# Design review of a nanobody against the UPF0235 protein NCTC10437_02695

## The starting design and how it sat

The starting design was a nanobody (VHH) of 115 residues, modelled against the bacterial UPF0235 protein NCTC10437_02695. All structures and effects on binding described here were computed, and none was measured in a laboratory.

Target sequence: MADIISVRVKPGSRKGPLVETSADGELTIYVREPAVDGKANAAVIRLLAEHLGVPRSRIELAAGASSRLKRFRVT

Starting design: QLQLVESGGGLVQAGGSMRLSCAASRNIRYDIMGWHRQAPGKQRELVAKINYYPTNYADSVKGRFTISRDNTKNTVYLQMNSLKVEDTAVYYCAAALTMTEFNYWGQGTQVTVSS

A model of the two together, with the target as the first chain:
Amino acid sequence: MADIISVRVKPGSRKGPLVETSADGELTIYVREPAVDGKANAAVIRLLAEHLGVPRSRIELAAGASSRLKRFRVT
Amino acid sequence: QLQLVESGGGLVQAGGSMRLSCAASRNIRYDIMGWHRQAPGKQRELVAKINYYPTNYADSVKGRFTISRDNTKNTVYLQMNSLKVEDTAVYYCAAALTMTEFNYWGQGTQVTVSS
């Protein structure tokens, strides 16, 4: 089932790499990579895929390329 | 935080079926959820796990047990078919913050399979 997943991204974080669900059940992903030229986005996709248990090829950034609140399409 | 409450356990004859439910205190759409069981005198073992898509099962229950999730009800289920006396145990619902560790646990529900 295709779905849109919203993720709060914390780039440049020593806490990363980490995926956690917040108190309201939404995803926050911490990555060490900086929010520069898509580096954080690539790391986020890798971590999201691992957390969801799906291949990376099923995940694409749908919105929020330059925002810390990003939306991913999962097919 | 996340609270998990199991229900649906009880006494059932061998060969029978039973569905366990685990109600969560918030949406669990993105959590990694699992069912574990502990029989008397044995270590707790993972029975079934569900990520976003994939499900995984202990070899001893494959083909007989099915884990599922209803995100509209914030509930995880374990459908148990073709039950055996060996399935007798306390069954626990659990949620993981990471892929390697279950951090939130329910109180458990007893399942007793009589011959």

Residues are numbered sequentially along each chain, without an antibody numbering scheme.

The binder lay across three parts of the target: the strand carrying Asp3 and Ile5, the strand and turn around Thr21 to Gly25, and the helix ending at His51 and Leu52 with the loop beyond it. In CDR1, Arg26 and Asp31 hydrogen-bonded to target Thr21, and Asn27 to the backbone of target Asp24. Binder Tyr30 rested against target Ile5, Glu26 and Leu27, and binder Ile32 against target His51.

In CDR2, Asn51 and Tyr52 bonded to the target backbone at the helix end, and Tyr52 also bonded to target Asp3. Binder Tyr53 and Pro54 covered the loop that followed. CDR3 contributed Met99, which lay against target Glu50. Each step was compared with the working design, meaning the best design up to that point.

## CDR2 and CDR3 around the target helix

In step 1, with Y53W, the predicted association with the target seemed to hold. Binder Tyr53 had rested on target Val54 and Val74, whereas the larger tryptophan met Val54 and Arg58. Binder Tyr52 exchanged target Ile5 for Val54, and binder Pro54 left target Gly53. The bigger ring apparently rearranged contacts without a net gain, and the working design stayed as it was.

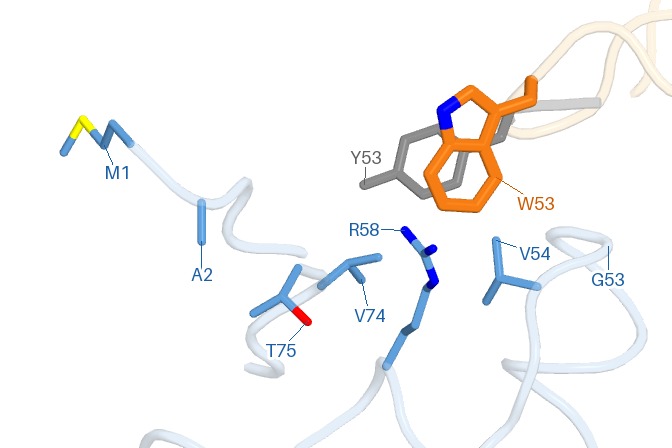
Y53W near target Val54, Arg58 and Val74, with the old side chain in gray, the new one in orange and target residues in blue. Throughout, dashed lines are the polar contacts of just the one model drawn; only those that persist from model to model count as bonds in the text.

In step 2, the variant combining Y53A and L97A was predicted to be affinity-enhancing, and it became the working design. In CDR2, Ala53 gave up the tyrosine's packing and only grazed target Leu52. In CDR3, Leu97 had made glancing contacts with target Val19, Glu20, Thr21 and His51, while Ala97 formed a backbone-to-backbone hydrogen bond with Thr21. Binder Met99 moved from target Glu50 to the nonpolar Val19 and Leu47. A smaller residue at 97 may have let CDR3 approach the target strand, but neither mutation was tried alone, so the credit belonged to the pair.

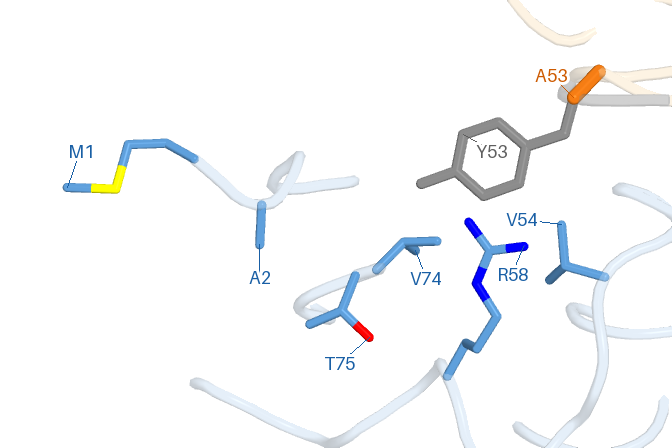
Y53A, with target Val54, Arg58 and Val74.

In step 3, according to the prediction, M99P made the binder worse at holding the target. Met99 had lain against target Val19 and Leu47, and proline found no lasting contact. The bond from binder Asp31 to target Thr21 also went, as did the contact of binder Thr98 with target Leu18. Proline lacks methionine's reach and restricts the backbone, and either could have unsettled the loop. Met99 was kept.

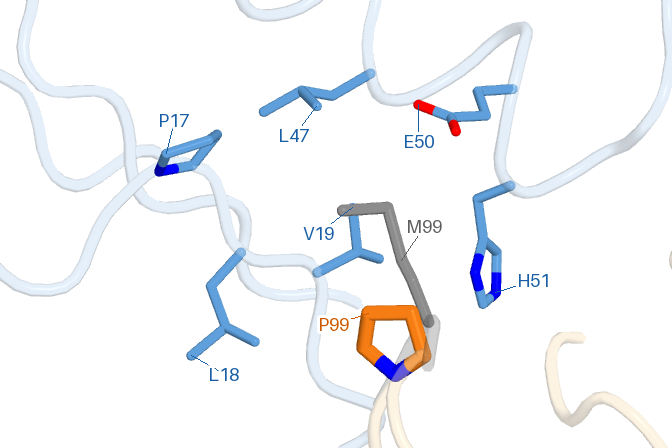
M99P, with target Leu18, Val19, Leu47 and Glu50.

## CDR1 and its neighbour in CDR2

In step 4, D31I was computed to be strongly detrimental to binding. Binder Asp31 had both touched and hydrogen-bonded to target Thr21, and the isoleucine variant could not be placed reliably on the target. A branched, nonpolar side chain may have suited this polar spot poorly, although there were no trustworthy new contacts to confirm it. The mutation was dropped.

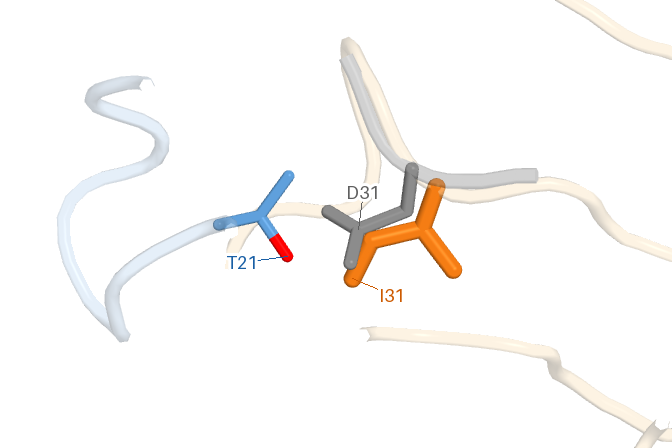
D31I, with target Thr21.

In step 5, with Y30W, predicted binding came out stronger than for the working design, and the mutation was carried forward. Tyr30 had covered target Ile5 and Leu27. Tryptophan kept both, along with the bond from its backbone to target His51, and extended over target Asp3, Ile4 and Leu52. The broader indole ring probably filled the space between strand and helix more fully.

Around it, binder Arg29 gained a salt bridge with target Asp3, and binder Tyr52 traded target Ile5 for Val54 and Val74. Binder Asp31 lost its bond and packing with target Thr21, a loss that the gains apparently outweighed.

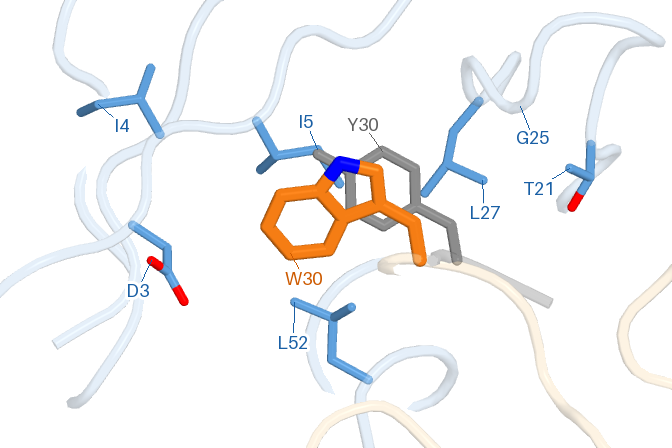
Y30W, with target Asp3, Ile4, Ile5, Leu27 and Leu52.

In step 6, modelled binding by the N51T variant trailed that of the working design. Binder Asn51 had bonded to the backbone of target His51, and threonine bonded to that of Leu52 instead. Binder Ala53 gained a backbone bond to target Leu52 and binder Asp31 touched target Thr21 again, but the backbone bond between binder Ala97 and Thr21 disappeared. The adjustment in CDR2 may have come at the expense of CDR3, and Asn51 stayed.

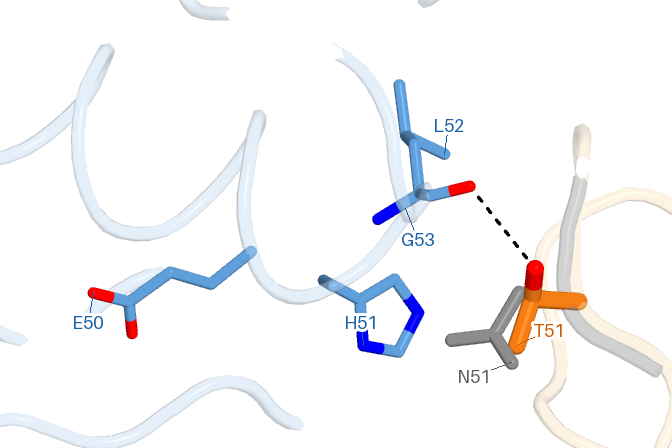
N51T, with target His51, Leu52 and Gly53.

In step 7, with R29L, the predicted association seemed to deteriorate sharply. Binder Arg29 had formed the salt bridge with target Asp3, and leucine made no consistent contact. Since no other contact changed, the likeliest cause was the loss of a long, positively charged partner for that carboxylate. The working design kept its arginine.

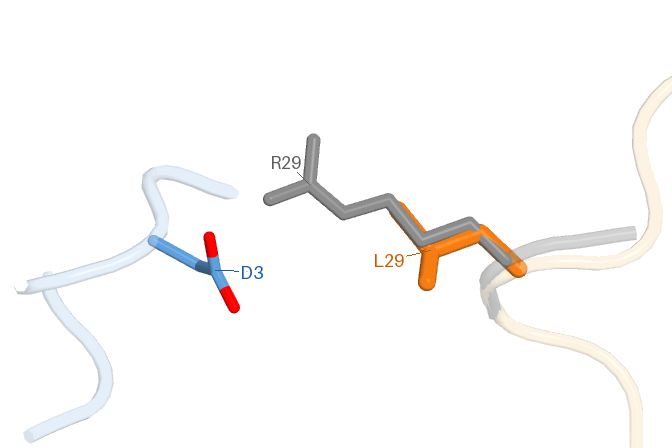
R29L, with target Asp3.

## The target's Ser22 to Gly25 turn and the adjoining face

In step 8, the N103G variant was predicted to be strongly affinity-enhancing, and it became the working design. Neither asparagine nor glycine at this CDR3 position stayed in contact with the target, so the effect appeared to be indirect. The backbone of binder Gln1 gained a hydrogen bond to target Asp24, binder Leu2 settled against target Ala23, and binder Trp30 reached target Val74. Removing the side chain, or freeing the backbone, may have let the binder's N-terminus approach the turn.

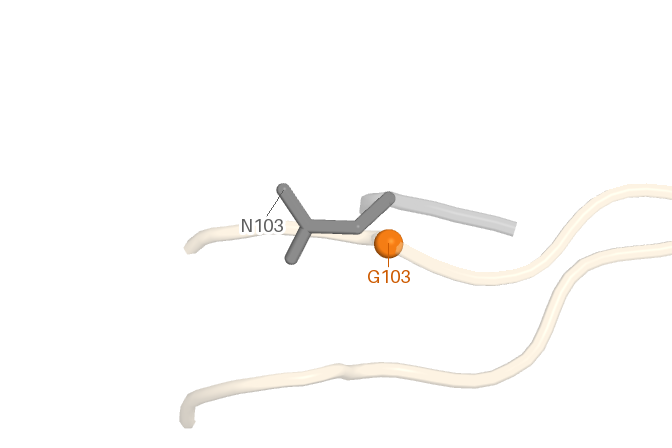
N103G, with no target residue close enough to be drawn.

In step 9, the prediction indicated that R26I made the binder much worse at holding the target. In the working design, Arg26 bonded to the backbone of target Ser22 and Ala23 and lay along Asp24 and Gly25. The variant gave no dependable bound arrangement. An isoleucine side chain cannot donate hydrogen bonds to the exposed carbonyls of a turn, which plausibly accounted for the loss. Arg26 was retained.

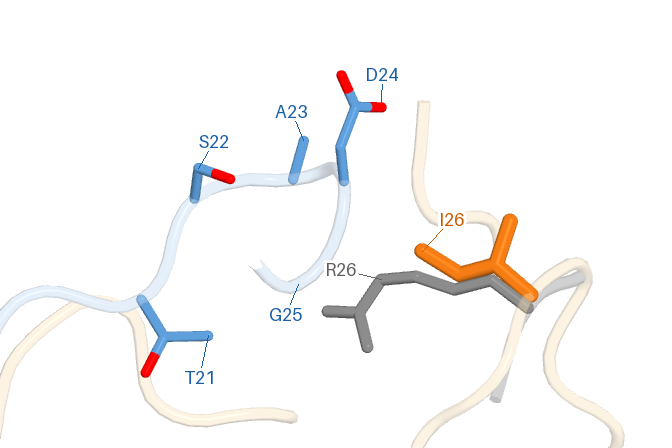
R26I laid onto the earlier design's pose, with target Thr21 through Gly25.

In step 10, the reversion W30Y was computed to be highly detrimental to binding. Trp30 had spanned target Asp3, Ile4, Ile5, Leu52 and Val74, while tyrosine covered only Ile5 and Leu27, though its backbone still bonded to target His51. Binder Gln1 and Leu2 came off the turn, and binder Arg26 lost its bond to target Ala23. New packing by binder Arg26, Asp31 and Asn51 did not compensate. The larger ring seemed to support the seating of the binder well beyond its own site, and it was kept.

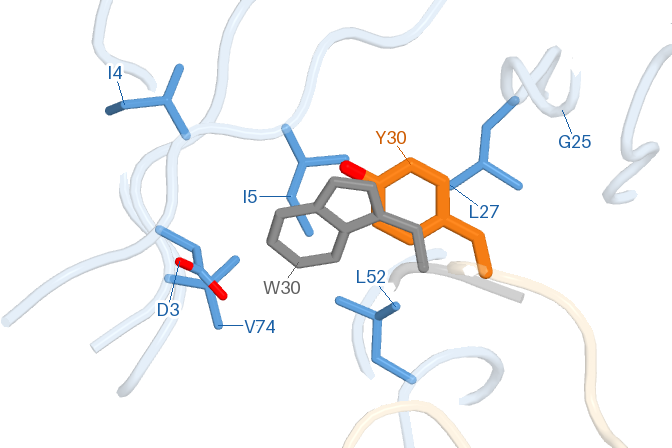
W30Y, with target Asp3, Ile5, Leu27, Leu52 and Val74.

In step 11, with P54A, predicted binding came out about equal to that of the working design. Binder Pro54 had rested on target Gly53, and alanine only brushed Gly53 and Leu52. Meanwhile target Leu52 gained packing from binder Asn51 and a backbone bond with binder Ala53. These small changes may have cancelled out, and the mutation was not adopted.

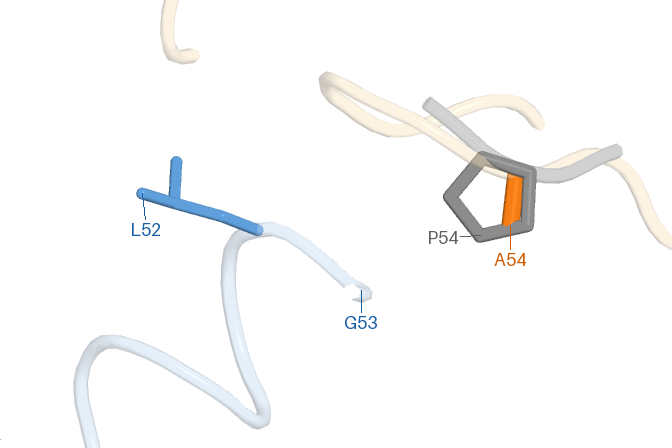
P54A, with target Leu52 and Gly53.

In step 12, modelled binding by the R26N variant fell far behind that of the working design. In place of arginine's bonds and packing along the turn, asparagine made only faint contact with target Ala23 and Asp24. Binder Gln1 also lost its bond to target Asp24, and binder Tyr104 its packing against target Ser22. Together with R26I, this suggested that the position needed arginine's combination of length, hydrogen-bond donors and perhaps charge. Arg26 again remained.

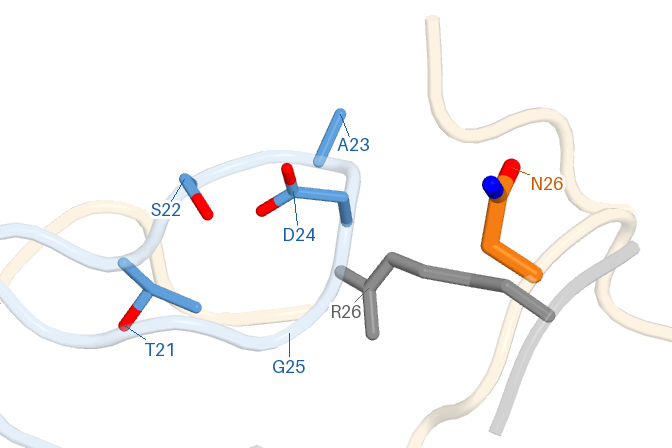
R26N, with target Ser22, Ala23, Asp24 and Gly25.

## The helix end and the loops facing it

In step 13, with Y52E, the computed association seemed to deteriorate severely. Binder Tyr52 had bonded to target Asp3, lain against Asp3, Leu52 and Val74, and paired its backbone with that of Leu52. No reliable complex emerged for the variant. Glutamate removed the aromatic surface and would have brought a negative charge close to target Asp3, and both probably counted against it. It was discarded.

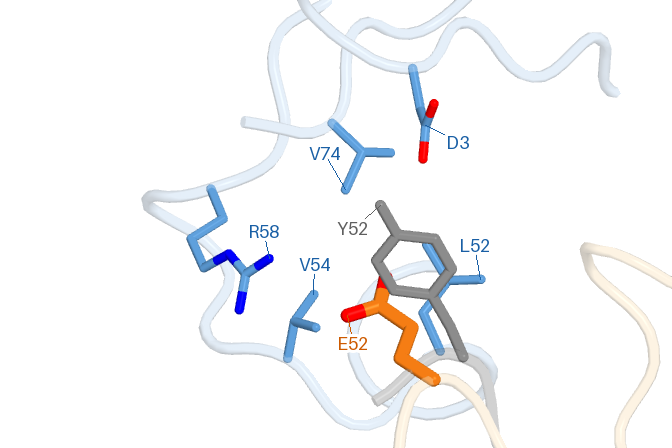
Y52E laid onto the earlier design's pose, with target Asp3, Leu52 and Val74.

In step 14, the D31G variant was predicted to be strongly affinity-lowering. By then binder Asp31 only skimmed target Thr21, and glycine only skimmed target His51, so direct contacts did not explain the result. Binder Arg26, however, lost its bond to target Ala23 and its packing against Gly25. Given that isoleucine had also fared badly here, aspartate may have helped to shape CDR1. It stayed in place.

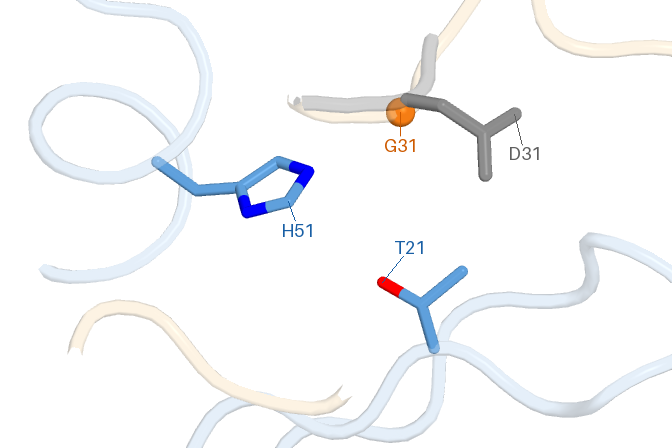
D31G, with target Thr21 and His51.

In step 15, according to the prediction, N51M left the binder no better or worse at holding the target. Methionine gave up the asparagine's bond to the backbone of target His51 and lay against Leu52 and Gly53, while binder Ala53 gained a backbone bond with target Leu52. The original bond therefore seemed replaceable, perhaps because flexible methionine supplied packing that the short, branched threonine had not. The working design was unchanged.

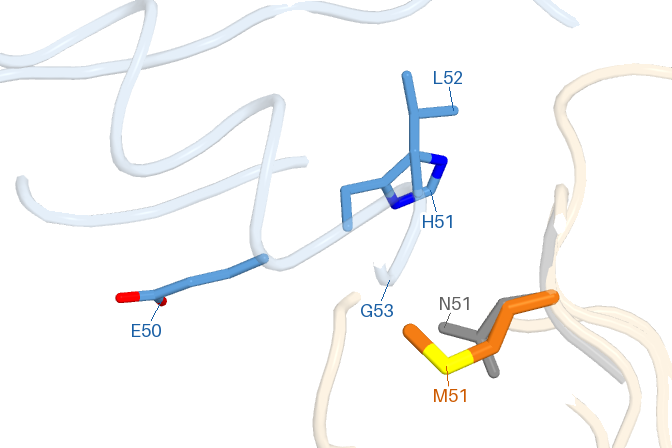
N51M, with target His51, Leu52 and Gly53.

In step 16, N51D and A53D together were computed to be very detrimental to binding. Binder Asn51 had bonded to the backbone of target His51, and binder Ala53 had lightly touched target Leu52 and Val54. The position of the double variant on the target was uncertain. The free carbonyls at a helix's C-terminal end make an unfavorable setting for carboxylates, which offered one explanation, but the effect could not be assigned to either mutation. Neither was kept.

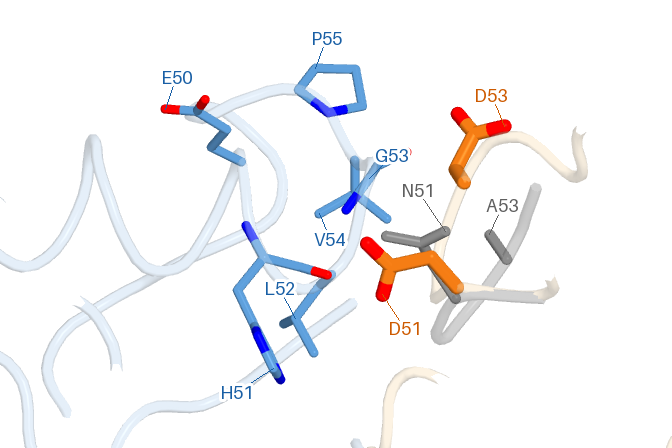
N51D and A53D laid onto the earlier design's pose, with target Glu50 through Pro55.

## Contacts around target Thr21 and His51

In step 17, with Y104I, predicted binding came out much weaker than for the working design. In CDR3, Tyr104 had bonded to the backbone of target Thr21 and Ala23 and rested against Ser22 and Ala23. Isoleucine, lacking both ring and hydroxyl, held no stable contact. The contacts that binder Gln1, Leu2 and Trp30 had gained with N103G also vanished, and new packing by binder Asn51 and Met99 did not make up for them. Tyr104 appeared to brace the binder against the turn and was retained.

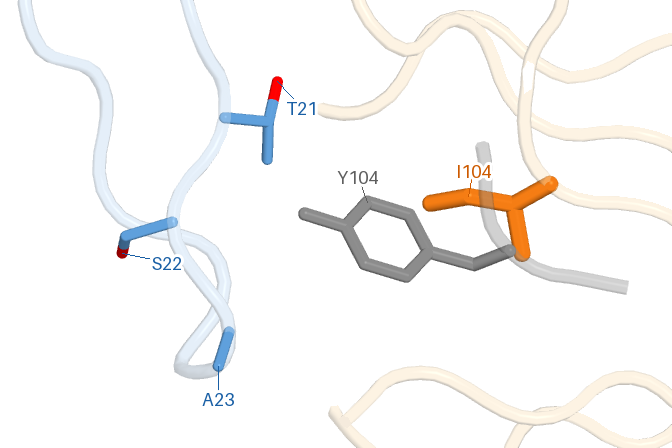
Y104I, with target Thr21, Ser22 and Ala23.

In step 18, modelled binding by the I32T variant trailed that of the working design by a wide margin. In CDR1, Ile32 had pressed against target His51, which the smaller, more polar threonine hardly reached. Binder Met99 also left target Glu50 and His51, taking up contact with Leu18 and a backbone bond with Val19. Nonpolar cover over target His51 was probably worth more than these strand contacts. The mutation was set aside.

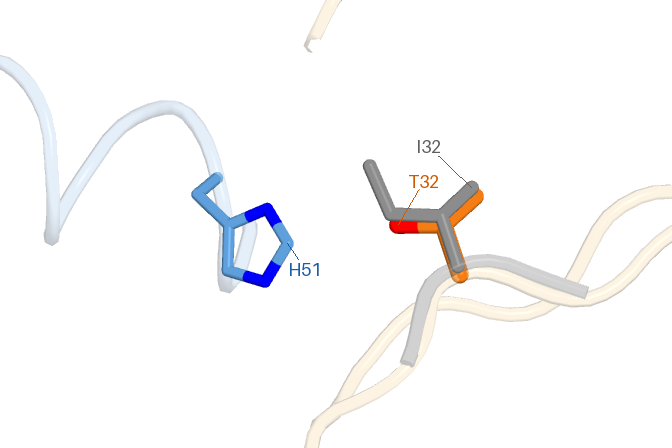
I32T, with target His51.

In step 19, with A97H and T98L, the predicted association seemed to deteriorate greatly. Binder Ala97 had paired its backbone with target Thr21, and binder Thr98 had leaned on target Leu18. The variant could not be positioned with confidence. Added bulk may have crowded CDR3 away from the strand, consistent with the absence of that backbone bond when position 97 was leucine, although the two mutations were not separated. Both were dropped.

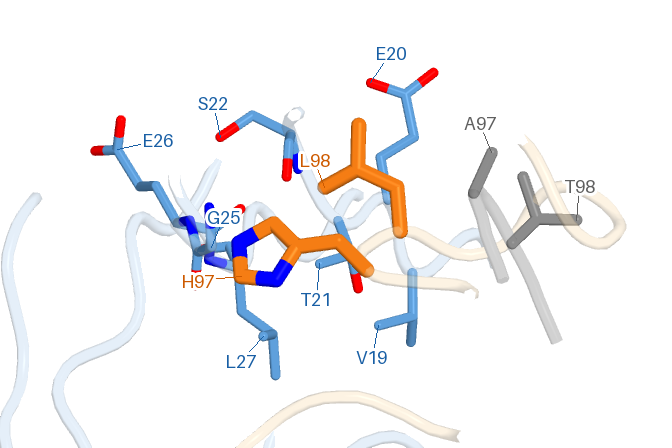
A97H and T98L laid onto the earlier design's pose, with target Val19, Glu20, Thr21 and Ser22.

## The whole interface

The best design overall was the one reached in step 8, carrying Y30W, Y53A, L97A and N103G. Its predicted binding was far better than that of the starting design, and its interface was modelled with confidence.

Final design: QLQLVESGGGLVQAGGSMRLSCAASRNIRWDIMGWHRQAPGKQRELVAKINYAPTNYADSVKGRFTISRDNTKNTVYLQMNSLKVEDTAVYYCAAAATMTEFGYWGQGTQVTVSS

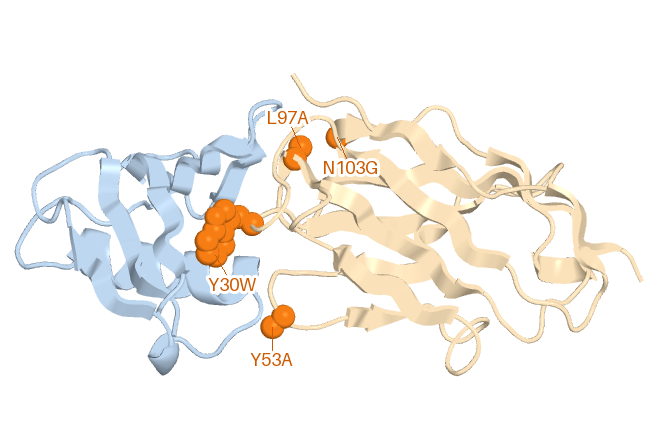
The final complex, with the target in pale blue, the binder in pale orange and the side chains that differ from the start as orange spheres.

On the face formed by target Asp3, Ile5, Leu52 and Val74, the predictions favored a binder with large aromatic residues, Trp30 and Tyr52, and with Arg29 to pair with target Asp3. At the target's Thr21 to Gly25 segment, they favored side chains able to reach the backbone and donate hydrogen bonds, as binder Arg26 and Tyr104 did. Over target His51 and the neighbouring strand, they favored the nonpolar binder residues Ile32 and Met99.

Binder Gly103 and Asp31 were preferred despite making little or no direct contact, and alanines at 53 and 97 were favored as a pair. Binder position 54 tolerated alanine, and position 51 tolerated methionine but fared worse with threonine. The predictions argued against acidic substitutions in CDR2, shorter replacements for either interface arginine, smaller residues at 30, 32 or 104, proline at 99, and added bulk at 97 and 98 together.